Fitting an antibody to an SCP2 sterol-binding domain

How can an antibody grip a surface crowded with charge? The target, an SCP2 sterol-binding domain-containing protein from a Deltaproteobacteria bacterium, presents a site rich in aspartate and glutamate, mixed with a few basic and nonpolar side chains. Water already suits charged groups well, so a binder that covers them must offer something in exchange.

Target sequence: MLGDTKAKGGKKLMSVSTPREFMVDVLPAKLNADPARLAGLDVSILLNIKGDEGGDWVIRIKEQKVEVYEGEIDKPTINIKIKDSDYVKLVNGELSGPRAFMTGKLKFKGDMSAALKLQKLGII

Starting antibody Fv: VH: EVQLQQSGPELVKPGASVKMSCKASGYTFTSHNMHWVKQKPGQGLEWIGFISPKSGNTKYNEKFKGKATLTSDKSSSTAYMELSSLTSKDSAVYYCARDTGPPTGLDYWGQGTTLTVSS VL: DVLMTQTPLSLPVSLGDQASISCRSSQSLSKSVGNPLLEWYLQKPGQSPKLLIYKVSNRFSGVPDRFSGSGSGTDFTLKISRVEAEDLGVYYCFQGYFSHRTFGGGTKLEIK

This is the structural model for those sequences.
Amino acid sequence: MLGDTKAKGGKKLMSVSTPREFMVDVLPAKLNADPARLAGLDVSILLNIKGDEGGDWVIRIKEQKVEVYEGEIDKPTINIKIKDSDYVKLVNGELSGPRAFMTGKLKFKGDMSAALKLQKLGII
Amino acid sequence: EVQLQQSGPELVKPGASVKMSCKASGYTFTSHNMHWVKQKPGQGLEWIGFISPKSGNTKYNEKFKGKATLTSDKSSSTAYMELSSLTSKDSAVYYCARDTGPPTGLDYWGQGTTLTVSS
Amino acid sequence: DVLMTQTPLSLPVSLGDQASISCRSSQSLSKSVGNPLLEWYLQKPGQSPKLLIYKVSNRFSGVPDRFSGSGSGTDFTLKISRVEAEDLGVYYCFQGYFSHRTFGGGTKLEIK
Repeated sequence: MLGDTKAKGGKKLMSVSTPREFMVDVLPAKLNADPARLAGLDVSILLNIKGDEGGDWVIRIKEQKVEVYEGEIDKPTINIKIKDSDYVKLVNGELSGPRAFMTGKLKFKGDMSAALKLQKLGII
Repeated sequence: EVQLQQSGPELVKPGASVKMSCKASGYTFTSHNMHWVKQKPGQGLEWIGFISPKSGNTKYNEKFKGKATLTSDKSSSTAYMELSSLTSKDSAVYYCARDTGPPTGLDYWGQGTTLTVSS
Repeated sequence: DVLMTQTPLSLPVSLGDQASISCRSSQSLSKSVGNPLLEWYLQKPGQSPKLLIYKVSNRFSGVPDRFSGSGSGTDFTLKISRVEAEDLGVYYCFQGYFSHRTFGGGTKLEIK
């Protein structure tokens, strides 16, 4: 299967061991380094990652800035649910977003166009 | 004004359990994780874990798994910690502390609950 | 587990002195170009801890500008440019980079 050999999003360090490494280190650095990619976005993402290495994460994108924190938010633009091991595979490029959604490993509530933008940003 | 009001001091015998409380006011309780921290007399701070009041999800320091159980009650805006199988090593002041969310940090702390386990 | 080692254990000063407190982690709190989740807290005598610094160098709301934080990797420093009486107490560093959070052992700032 050759469909997922393409690097997603960031330039460096695509290999993380836990969702937390991605959320606190990789993702904020990647997105804030290229604010132009965030133009026109005003969204909040609630990411519920199940498992011992998981957690509840909020990603807030507004005014070409990204905040990522562990916590919850009421009425997010999109709510995503996924297992910790599946999320690690997804952000490391070992599992594609479309395949994760299609097989039920990734579930979301919210607008599909928002989900596709998050995929292009490497969030999912 | 954000306040975290903790339950009063506890004096208990070895082998018992205790459940202490942390009542929150002045903010939306379900929007902030609640952390718990131990401080033995004359010693430093030790992180126990946190609870998400909205989902009920918890994270524990491995040293406290099986010792501490974190719960919360949305209707009363109260977080709880139960400590089981008490020994003298559990004698300490226990704090609850609110996670600010962004940008990070424990921005409000309770006054502490003193637990004494006497033999 | 990540150990957070603070030095010195006790720091006696005169009012108006500069003070410097070190915090070393047993593992790097930076993997790439990220900003470590490294915080500083002050616990004054008889009080609960208070947040001073978050993300290494950012002062929390209401914290005087005589407090500054710096560092990267495994080595972090809190400096107080002119110690005042209200600054006395025990200082703790704290890492939230790893899931298992850890406090440093504390540094007591006290009058000579």

All structures and binding effects described here are predicted by computation, and none has been measured. Numbering runs sequentially along each chain, not by an antibody scheme. Antibody residues are marked heavy or light, and unmarked residues belong to the target.

At the start, the light chain meets the helical residues Arg20, Glu21, Val24 and Asp25, while the heavy chain covers strands and loops around Asp56, Glu70 and Glu72. Each mutant is built from, and compared with, the best design so far, called the reference.

What happens on changing heavy Pro102 to Thr and light Lys31 to Leu?

Prediction: A large loss. In the reference, the CDR-H3 proline rests against Tyr69, and the CDR-L1 lysine forms a salt bridge with Glu21. The mutant cannot be placed reliably on the target, so its contacts are unknown, and neither edit can be blamed alone.

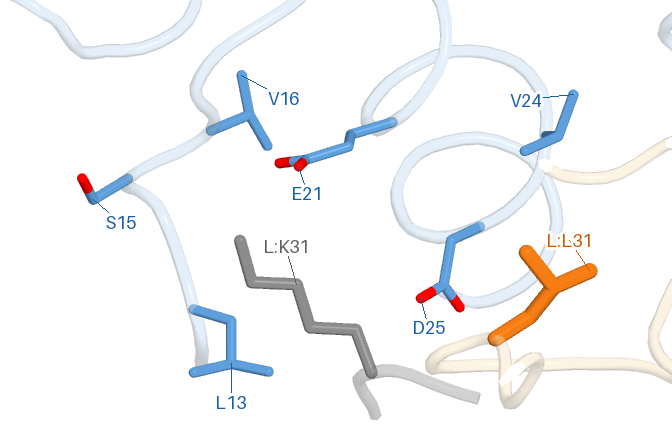
Light Lys31 to Leu, overlaid on the earlier pose near Glu21, Val24 and Asp25, with the old side chain gray, the new one orange and target residues blue. Here and below, any dashes link polar atoms that lie close in one sampled model; only those that persist from model to model count as bonds in the text.

What does light Tyr97 to Ile do in CDR-L3?

Prediction: Binding is predicted to weaken greatly. Tyrosine lies against Val24 and Asp25 and hydrogen bonds to the latter, whereas isoleucine keeps only the backbone bond to Arg20. The Glu21 salt bridge also disappears, suggesting that the ring helps position neighboring CDR-L1.

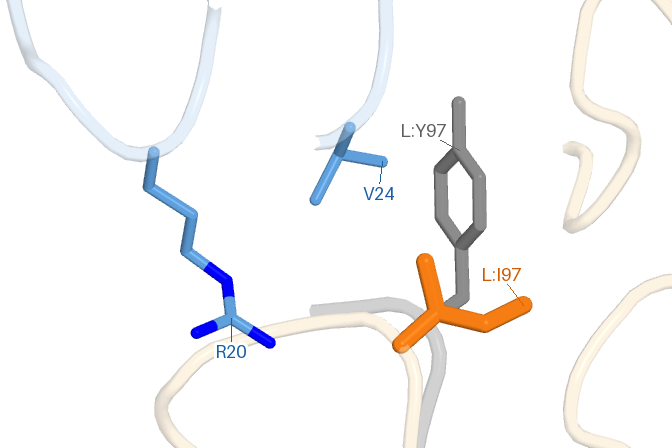
Light Tyr97 to Ile beside Arg20 and Val24, overlaid on the new pose.

How does light Val33 to Asn fare in CDR-L1?

Prediction: The edit is computed to be favorable, and this mutant becomes the reference. Neither side chain holds a steady target contact. Light Lys31 settles against Asp25, but several polar links are lost, so the contacts do not explain the gain.

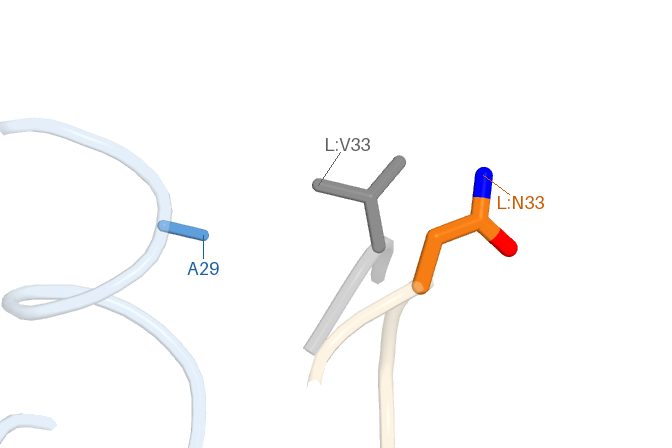
Light Val33 to Asn, shown with Ala29.

What follows from changing light Lys31 to Thr?

Prediction: The effect is negative. Threonine still touches Asp25 but gives up both the packing and the salt bridge with Glu21, probably because it lacks lysine's reach and charge.

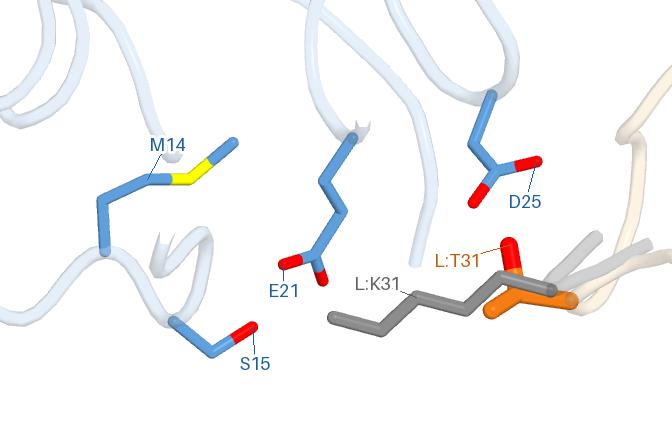
Light Lys31 to Thr near Met14, Ser15, Glu21 and Asp25.

How does light Tyr97 to Leu compare with the reference?

Prediction: This mutant is much less likely to bind, by the model. Leucine retains contact with Val24 but loses Asp25 and the backbone bond to Arg20. Together with the isoleucine result, this suggests that nonpolar bulk cannot replace a ring bearing a hydroxyl.

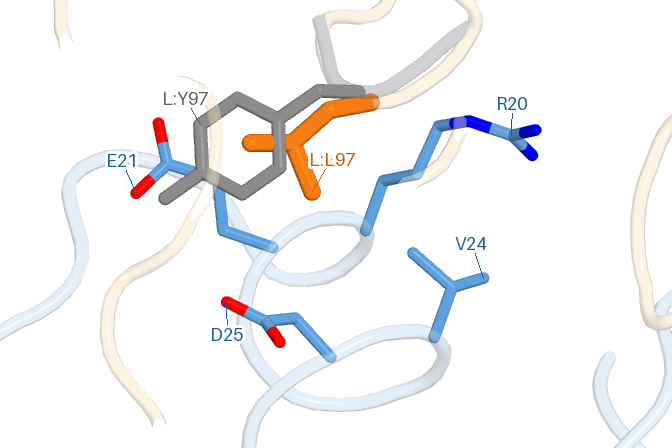
Light Tyr97 to Leu among Arg20, Glu21, Val24 and Asp25, overlaid on the new pose.

What comes of pairing heavy Asn33 to Leu with light Ser32 to Phe?

Prediction: A gain, and both edits enter the reference. In CDR-H1, leucine fits against Glu70 and Gly71, which asparagine only grazed. In CDR-L1, where serine hardly reached Asp25, phenylalanine covers Met14, Val16, Asp25 and Val26, and its backbone hydrogen bonds to Asp25. Burying nonpolar surface plausibly helps, though the two contributions cannot be separated.

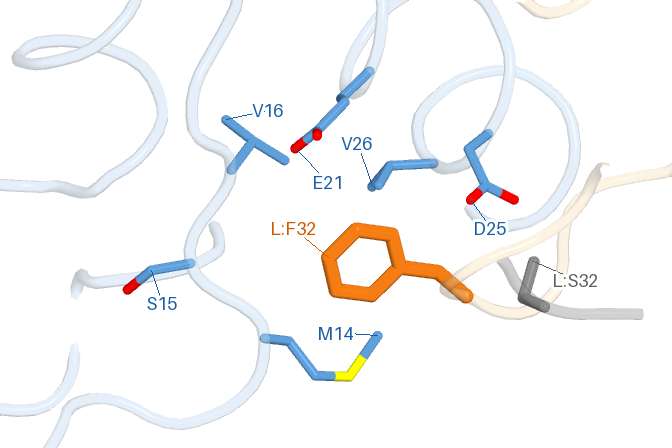
Light Ser32 to Phe with Met14, Val16, Asp25 and Val26.

What does light Lys31 to Thr do in this new setting?

Prediction: It is computed to be strongly unfavorable. Lysine's salt bridge to Glu21 and backbone bond to Asp25 vanish, and threonine finds no lasting partner. The antibody shifts and light Phe32 loses Val16, which may explain the heavier cost this time.

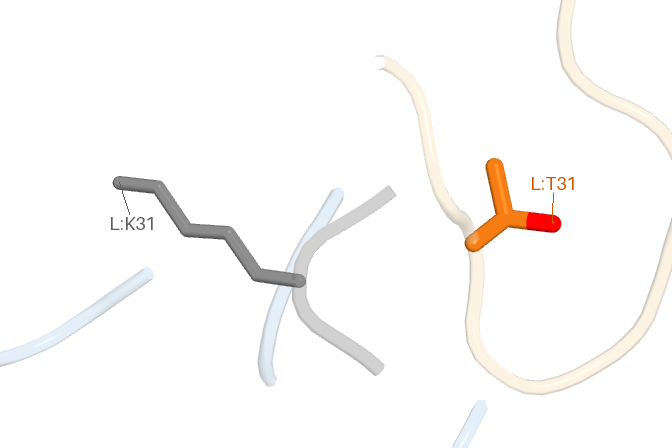
Light Lys31 to Thr, overlaid on the new pose.

How does the design respond to light Ser99 to Asp in CDR-L3?

Prediction: Binding is expected to weaken. Serine only brushes Arg20, while aspartate forms a salt bridge with it but also sits near Glu70. That repulsion, along with the cost of stripping water from a carboxylate, may outweigh the new pairing.

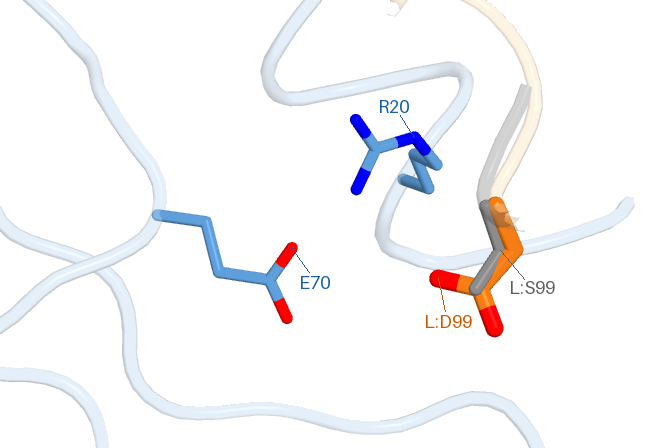
Light Ser99 to Asp with Arg20 and Glu70.

What is the effect of heavy Gly101 to Leu in CDR-H3?

Prediction: A large loss. Leucine presses against Tyr69, which glycine scarcely met, but heavy Pro102 loses Glu67 and heavy Leu33 loses Gly71. The loop may need glycine's small size or backbone freedom to sit well.

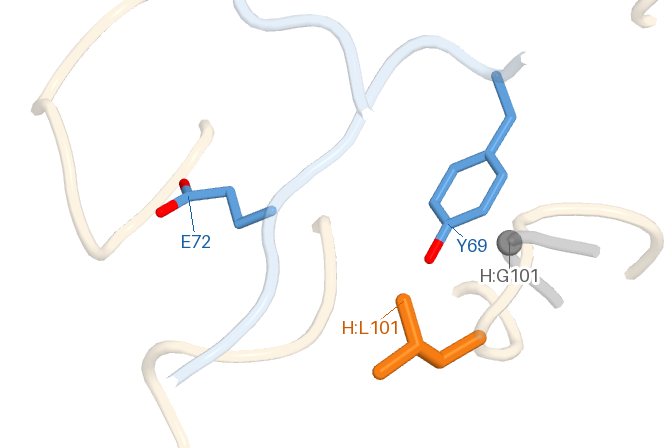
Heavy Gly101 to Leu near Tyr69 and Glu72.

Where does light Ser30 to Arg leave the design?

Prediction: Computed binding is essentially unchanged, and the reference stays. This CDR-L1 serine hydrogen bonds to Asp25, whereas arginine makes only glancing contact. The bond appears dispensable, and the added positive charge finds no salt bridge.

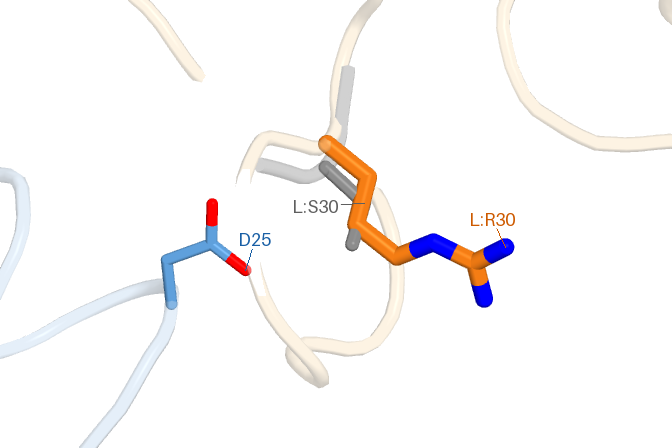
Light Ser30 to Arg beside Asp25.

What results from heavy Pro102 to Gly together with light Phe32 to Ser?

Prediction: The combined effect is negative. Glycine gives up proline's packing against Glu67 and nearly all of it against Tyr69, while serine leaves the patch around Met14, Val16 and Val26. Either loss, or both, could be responsible.

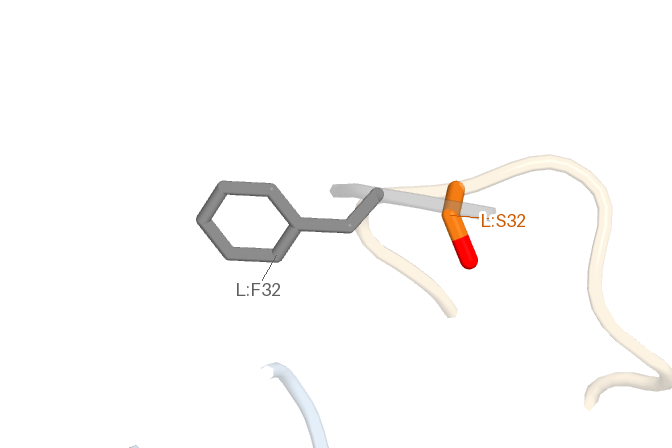
Light Phe32 to Ser, overlaid on the new pose.

How does heavy Leu33 to Asp turn out?

Prediction: The mutant is less likely to bind, by the model. Leucine's fit against Glu70 and Gly71 gives way to a negative charge beside Glu70, and heavy Ser52 loses its hold on Glu72. Repulsion is a likely cause.

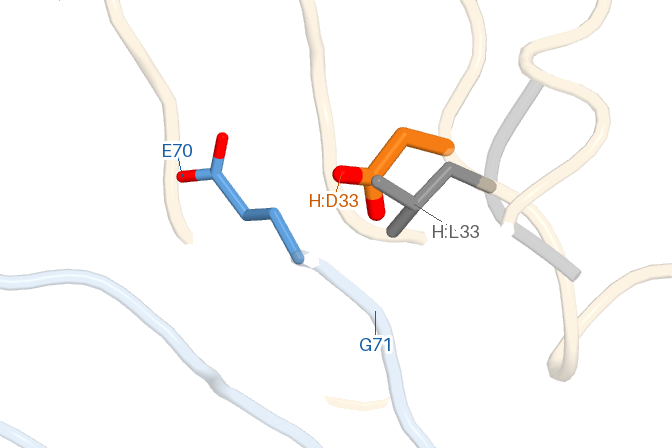
Heavy Leu33 to Asp next to Glu70 and Gly71.

What does heavy Ser52 to Asn do in CDR-H2?

Prediction: The edit is predicted to strengthen binding and joins the reference. Serine hydrogen bonds to Glu72, while asparagine keeps that link and adds one to Asp56. Its longer amide seems suited to spanning both acids, even though heavy Ser55 gives up its own bond to Asp56.

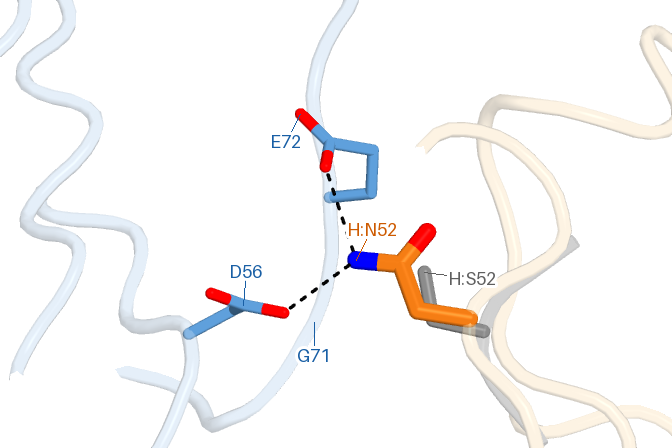
Heavy Ser52 to Asn with Asp56, Gly71 and Glu72.

What about heavy Lys59 to His in the same loop?

Prediction: The effect is strongly negative. Lysine forms a salt bridge with Glu70 and bonds to the backbone of Gly54, despite lying near Arg20. Histidine, shorter and mostly neutral, manages only a hydrogen bond to Glu70. Escaping the like charge apparently does not repay those losses.

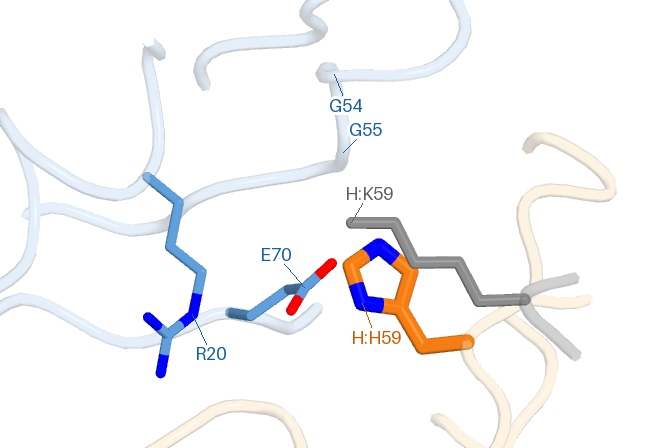
Heavy Lys59 to His near Arg20, Gly54, Gly55 and Glu70.

The best design overall carries heavy Asn33 to Leu, heavy Ser52 to Asn, light Ser32 to Phe and light Val33 to Asn. It shows a large predicted gain over the start, and its interface is modelled with confidence.

Final sequence: VH: EVQLQQSGPELVKPGASVKMSCKASGYTFTSHLMHWVKQKPGQGLEWIGFINPKSGNTKYNEKFKGKATLTSDKSSSTAYMELSSLTSKDSAVYYCARDTGPPTGLDYWGQGTTLTVSS VL: DVLMTQTPLSLPVSLGDQASISCRSSQSLSKFNGNPLLEWYLQKPGQSPKLLIYKVSNRFSGVPDRFSGSGSGTDFTLKISRVEAEDLGVYYCFQGYFSHRTFGGGTKLEIK

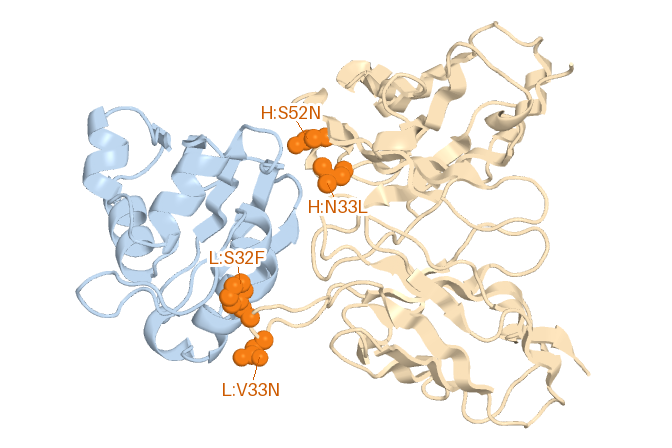
The final complex, with the target pale blue, the antibody pale orange and side chains that differ from the start as orange spheres.

Against this target, the predictions favor long, positive side chains that reach particular acids: light Lys31 for Glu21 and heavy Lys59 for Glu70. They also favor a hydrogen-bonding aromatic, light Tyr97, over Val24 and Asp25, and an amide, heavy Asn52, between Asp56 and Glu72.

Nonpolar packing appears to complete the fit, with heavy Leu33 against Glu70 and Gly71, light Phe32 on Met14, Val16 and Val26, and heavy Pro102 on Glu67 and Tyr69, although the last two are tested only in paired edits. Light Asn33 is preferred to valine without a steady contact of its own. The predictions argue against placing acids near Glu70, replacing either lysine with a shorter neutral residue, making light Tyr97 aliphatic, or adding bulk at heavy Gly101.